Client: The target is a GCN5-related N-acetyltransferase from Actinomycetes.

Target sequence: MTREEVYTRYRQLVDDELPRRAREGRWVVTADHCFGRILLDHAVGGRWYDVLDRRRSPASAQLDDDQLAAAVALAERVLAEGDPLLRELDAQSLAWRGQPPKRSPPGRPAR

Starting minibinder: MDLFEEMLEIMRKYRNDPEEMERELKELMERYGVDLKKHAQPLEDSMDALLLGKGYSVEEAVEEFRRQYERINQ

Backbone model:
């Protein structure tokens, strides 16, 4: 796949597929920007804004080809495995920020 | 003026300067006596909505923070 094709898939996953599946399953996070945080963090191995430039939009365009491919592969795993994997990834993302893991949503949708 | 109105003003002013926006928002939280440890996640979520989200306005980012703030303080 070309980089352009991989990036298109990344956008589909982050903007649409993951939030939709997460809302349906009432997963630990449901908003597109939460998936962006999680996937960028894991792609760079730490808080994404320690590696990528917050002033340059979009941050995902700053990933190299290997990082972008890894982000897509991880997003596909989340679609397949669901909330248990997402909780692990979110907990690690928050831990890089010194924050505790989120508890399960009590059935209150984001919007 | 309340916390959320001031938050809106800061996010509008520093929309293109996320490091300064973050500093200003943390200072705002301190002025209102908001516990930054309890509110770190909502605060980062609101900034992430602007930086990473699909078409979030500043108003929507503040509303996201307000919802989580109310959950924590109820």
């Amino acid at each position: 796949m070309t980089r352009e094709e991989v990036y298109t898939r990344y956008r589909q996953l982050v903007d649409d597929e993951l939030p939709r599946r997460a809302r349906e399953g009432r997963w630990v996070v449901t908003a597109d920007h939460c998936f962006g945080r999680i996937l960028l963090d894991h792609a760079v191995g730490g808080r994404w804004y320690d590696v990528l430039d917050r002033r340059r939009s979009p941050a995902s365009a700053q990933l190299d080809d290997d990082q972008l491919a890894a982000a897509v592969a991880l997003a596909e795993r989340v679609l397949a495995e669901g909330d248990p994997l997402l909780r692990e990834l979110d907990a690690q993302s928050l831990a890089w920020r010194g924050q505790p893991p989120k508890r399960s949503p009590p059935g209150r949708p984001a919007r | 003026m309340d916390l959320f109105e001031e938050m809106l003003e800061i996010m509008r002013k520093y929309r293109n300067d996320p490091e300064e926006m973050e500093r200003e928002l943390k200072e705002l939280m301190e002025r209102y006596g908001v516990d930054l440890k309890k509110h770190a996640q909502p605060l980062e979520d609101s900034m992430d909505a602007l930086l990473l989200g699909k078409g979030y306005s500043v108003e929507e980012a503040v509303e996201e923070f307000r919802r989580q703030y109310e959950r924590i303080n109820q």

Consultant: Every structure and binding effect here is inferred by computation, not measured.

Client: What does Q68D do to the binder?

Consultant: It is predicted to bind more tightly and becomes the incumbent. Position 68, in helix 4, has no lasting target contact before or after, so the effect seems indirect. Binder E64 gains a hydrogen bond to target H33, and binder D48 replaces E44 in hydrogen bonding to target Y49.

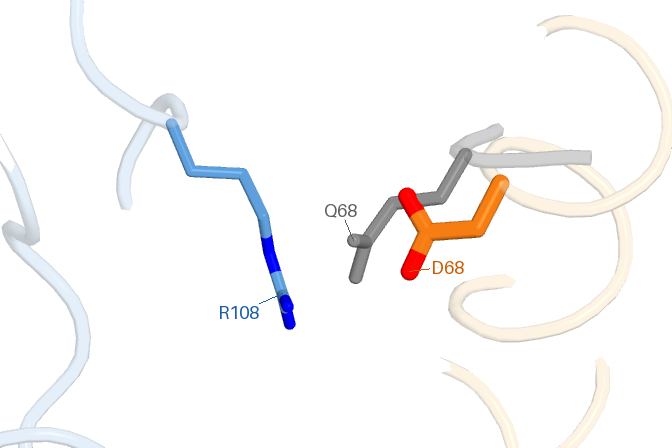
Q68D with target R108, showing the old side chain in gray, the new in orange and the target in blue. Each close-up shows one of several predicted models, with close polar atoms joined by dashes; the text counts only contacts that most of the models share.

Client: What about E22N?

Consultant: Predicted binding is far weaker. In helix 2, E22 forms salt bridges with target R47 and R54. The shorter, neutral asparagine holds neither, which probably explains the loss.

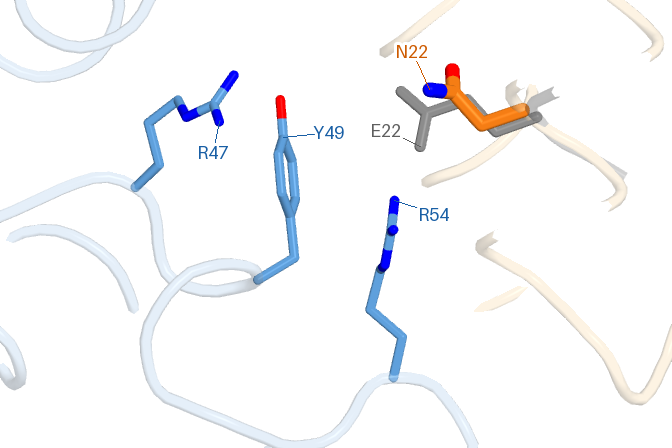
E22N with target R47, Y49 and R54.

Client: And E44Q with L52H, both in helix 3?

Consultant: By the model, this variant is far less likely to bind, and it has no reliable placement. In the incumbent, E44 pairs with target R97, while L52 nestles among target H33, G36, R37, L40 and W48. Either losing the charge or putting a polar ring in that pocket could be responsible.

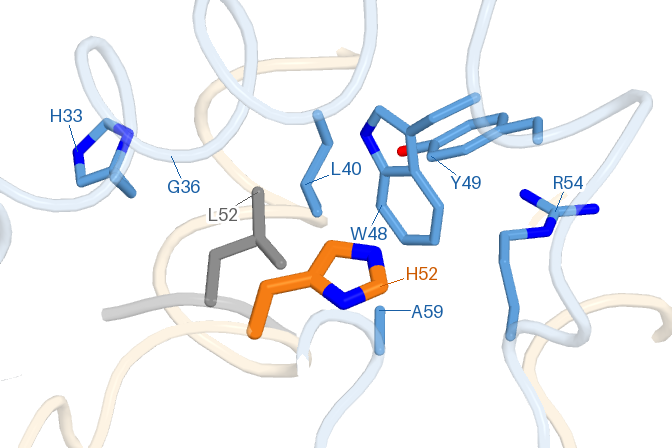
L52H laid onto the earlier pose, with target H33, G36, L40 and W48.

Client: How do D17M, M47E and L52K fare?

Consultant: They are predicted to bind far worse, with no trustworthy pose. Loop residue D17 gives up the charge that pairs with target R55, and M47, which grazes target Y49, turns acidic. Burying lysine in place of L52 may be costly, but that mutation is not isolated.

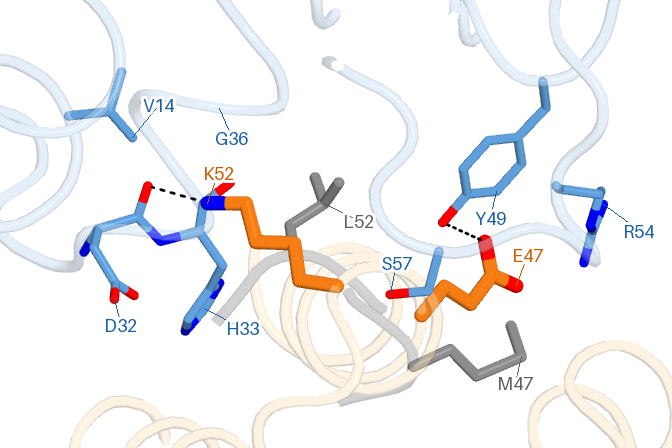
L52K and M47E with target D32, H33, G36 and Y49.

Client: What happens with E44D, L52Y and K54R?

Consultant: The model makes binding much less likely and cannot settle on a pose. Aspartate shortens the reach toward target R97, and tyrosine may crowd the leucine's pocket. Arginine replaces a loop lysine that lies against target D15 and makes a backbone hydrogen bond to target D32. Any of them could contribute.

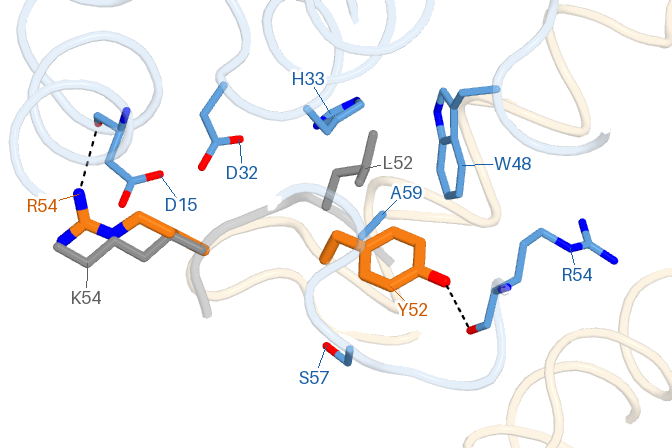
L52Y and K54R with target D15, D32, H33 and W48.

Client: And L51F with R71E?

Consultant: This pair is predicted to bind better and is carried forward. L51, in helix 3, rests on target W48, Y49 and R54, whereas phenylalanine only brushes R54. Position 71, in helix 4, stays out of the interface, and the hydrogen bond to target Y49 returns from binder D48 to E44. These contacts do not explain the gain.

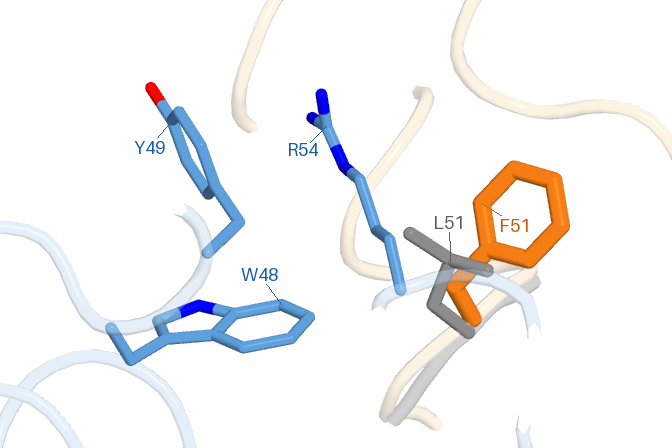
L51F with target W48, Y49 and R54.

Client: What comes of P18I and K54M?

Consultant: Much weaker binding is predicted, and the placement is uncertain. In the incumbent, P18 of helix 2 leans on target R54 and R55, and binder K54 sits by the target's acidic D15 and D32. Losing proline's rigidity or lysine's charge could each matter.

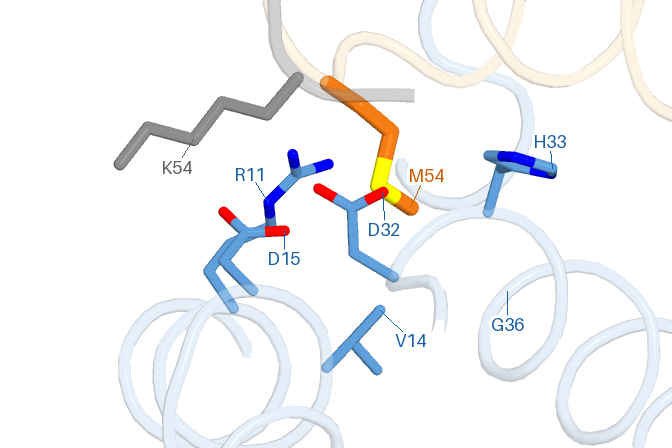
K54M with target D15, D32 and H33.

Client: How about L8M and Q41P?

Consultant: The variant is predicted to bind far worse. Position 8, in helix 1, has no persistent target contact either way. Q41, in helix 3, touches target L94 and Q99 and hydrogen bonds to the backbone of target P100. Proline loses all of this and may disturb the helix, making it the likelier cause.

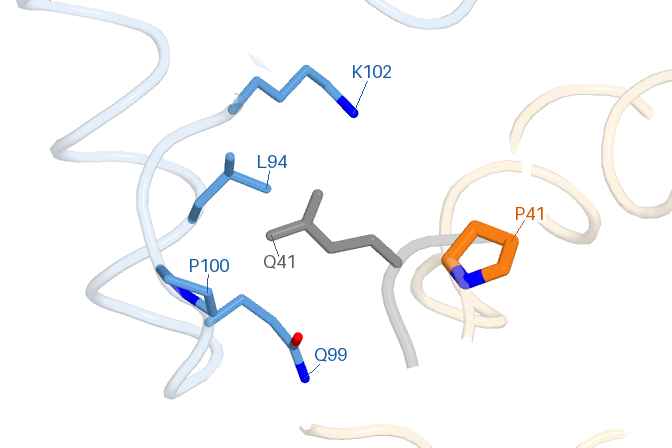
Q41P with target L94, Q99, P100 and K102.

Client: What do E19D, E44M and D45A do?

Consultant: Together they are predicted to bind more tightly, and all join the incumbent. In helix 2, D19 turns a glancing contact with target R54 into a salt bridge. M44 trades glutamate's bonds to target Y49 and R97 for packing against target R37, L94 and R97, plausibly using the arginines' greasy stems. A45, like the aspartate before it, hardly meets the target. Binder D48 also gains a salt bridge to target R37, and binder Q41 a hydrogen bond to target K102. No single mutation can take the credit.

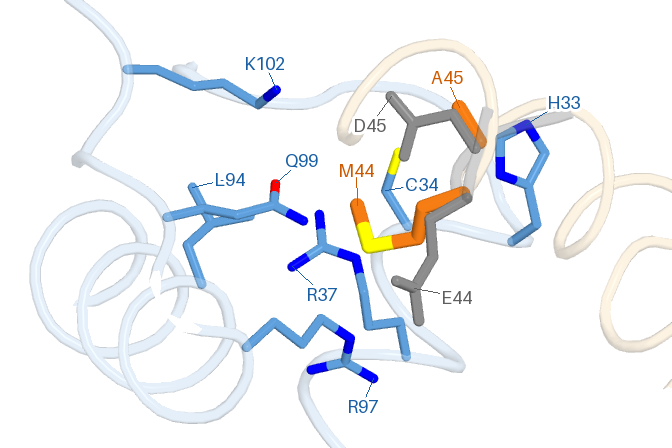
E44M and D45A with target H33, R37, L94 and R97.

Client: And A49Y?

Consultant: Binding is far less likely, by the model. This helix 3 position still touches target H33, but binder Y56 and E64 lose their contacts with that histidine, and binder L52 loses target L40. The bulky ring probably pushes its neighbours out of place.

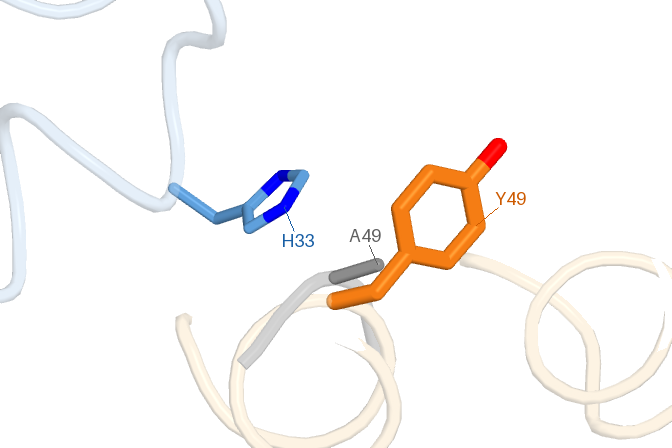
A49Y with target H33.

Client: What about L52S?

Consultant: It is predicted to bind far more weakly. Serine only skims target R11, H33 and P58, and binder K54 swaps its backbone hydrogen bond to target D32 for a salt bridge. This mutation isolates position 52, and suggests that a small polar group cannot replace leucine's hydrophobic packing against target L40 and W48.

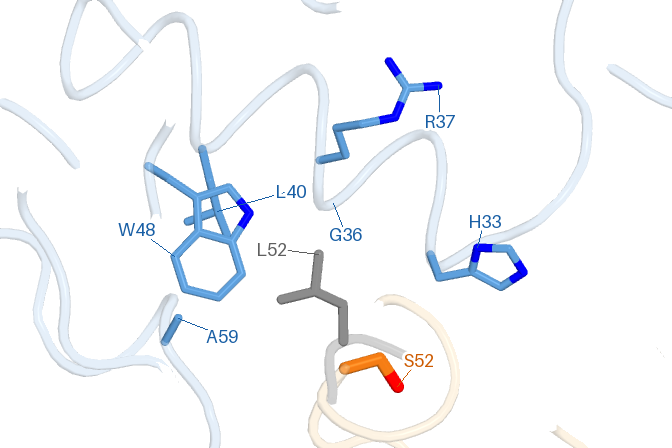
L52S with target H33, G36, R37, L40 and W48.

Client: How do M44Y, M47Q and G53H compare?

Consultant: The prediction is much worse binding. Where the loop glycine makes little contact, H53 hydrogen bonds to target D15 and D32. However, Y44 loses methionine's packing, Q47 loses a faint touch on target R54, and binder D48 and L52 come away from target H33. The new bonds apparently cannot compensate.

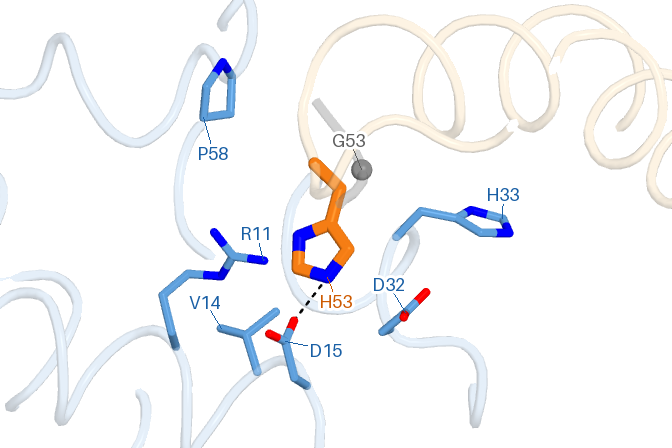
G53H with target V14, D15 and D32, the old binder laid onto the new pose.

Client: And D48I, Y56S and E64D?

Consultant: By the model, this variant is far less likely to bind, and no dependable pose emerges. All three original residues, from helix 3, the loop and helix 4, contact target H33. D48 also pairs with target R37, and Y56 hydrogen bonds to target D32. The mutations probably dismantle this network, though their shares are unknown.

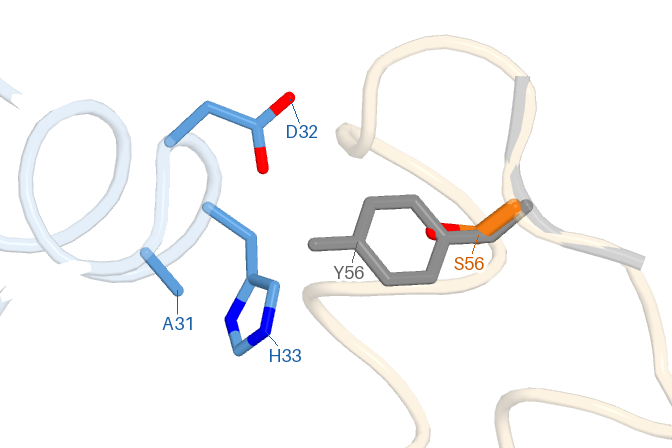
Y56S laid onto the earlier pose, with target A31, D32 and H33.

Client: What happens with Q41W, L52V and G53Y?

Consultant: They are predicted to bind much more weakly. W41 rests on target K102 without glutamine's hydrogen bonds, and the shorter V52 reaches only target G36 and W48. Y53 adds contacts with target R11, D15 and D32, but binder K54 loses its backbone hydrogen bond. An underfilled pocket may be part of the cost.

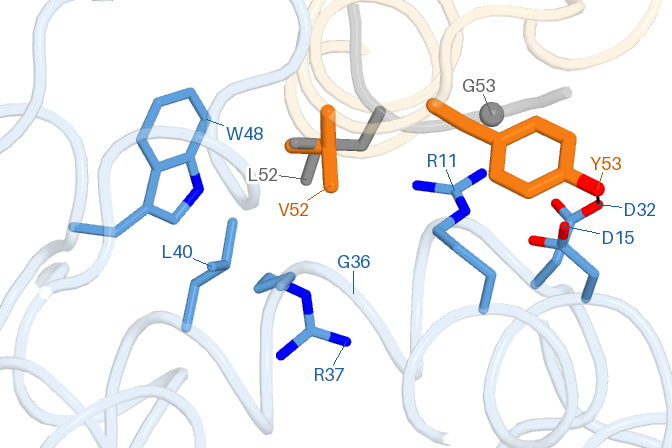
L52V and G53Y with target D15, D32, G36 and W48.

Client: What about D17W, E22Q and M47Q?

Consultant: Predicted binding is about unchanged, so the incumbent stays. The pose shifts, and W17 lies along target P105, G107, R108 and P109, where aspartate has no stable contact. Binder positions 19 and 22 lose their salt bridges to target R54, and position 47 its light touch there. The new packing on the target's tail may offset those losses.

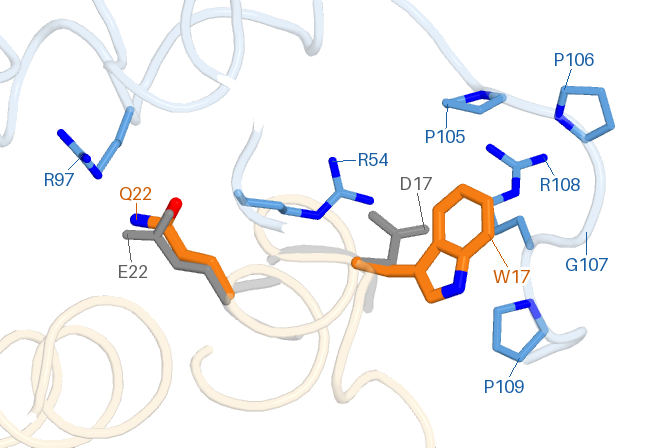
D17W and E22Q with target R54, R97, P105 and P109, the old binder laid onto the new pose.

Client: And D17N, Q41D and L52Q?

Consultant: Far worse binding is predicted. N17 merely grazes target R55, while D41 pairs with target K102 but loses the bond to target P100. Q52 keeps most of leucine's neighbours and adds hydrogen bonds, yet binder M44 leaves target R37 and R97. That loss, or the cost of burying an amide, may outweigh the gains.

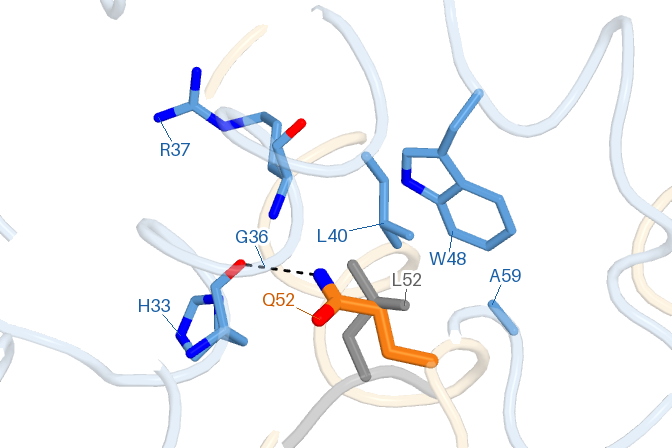
L52Q with target H33, G36, L40, W48 and A59.

Client: Which design comes out best overall?

Consultant: The incumbent carrying E19D, E44M, D45A, L51F, Q68D and R71E is predicted to bind far better than the start, with a confidently modelled interface.

Its sequence: MDLFEEMLEIMRKYRNDPDEMERELKELMERYGVDLKKHAQPLMASMDALFLGKGYSVEEAVEEFRRDYEEINQ

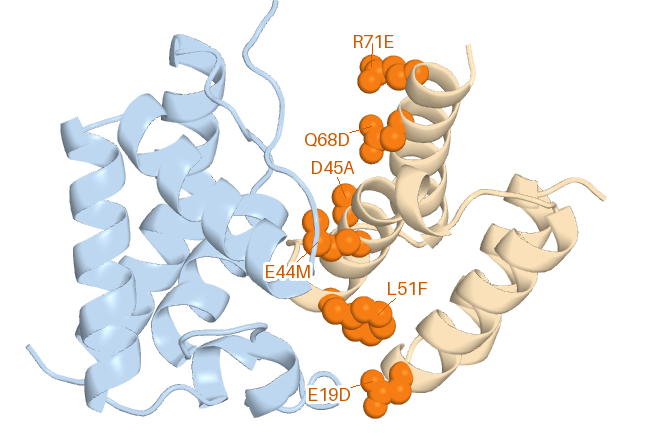
The final complex, with the target pale blue, the binder pale orange and the side chains that differ from the start as orange spheres.

Client: What does this target want from a binder?

Consultant: The predictions favor leucine at binder position 52, filling the pocket of target H33, G36, R37, L40 and W48, and a small residue at 49, as alanine is. They also favor acidic side chains at binder 22 and perhaps 19, facing target R54.

On the less direct evidence of combined mutations, they favor binder D48, Y56 and E64 around target H33, and binder K54 beside target D15 and D32. Likewise, a flexible, hydrophobic M44 seems to suit target R37, L94 and R97, a hydrogen-bonding Q41 suits target P100 and K102, and P18 suits target R54 and R55.

They argue against polar, smaller or aromatic replacements for binder L52, a large ring at 49, and proline at 41. Extra contacts from bulky residues at binder 53 do not rescue predicted binding when the central packing is disrupted.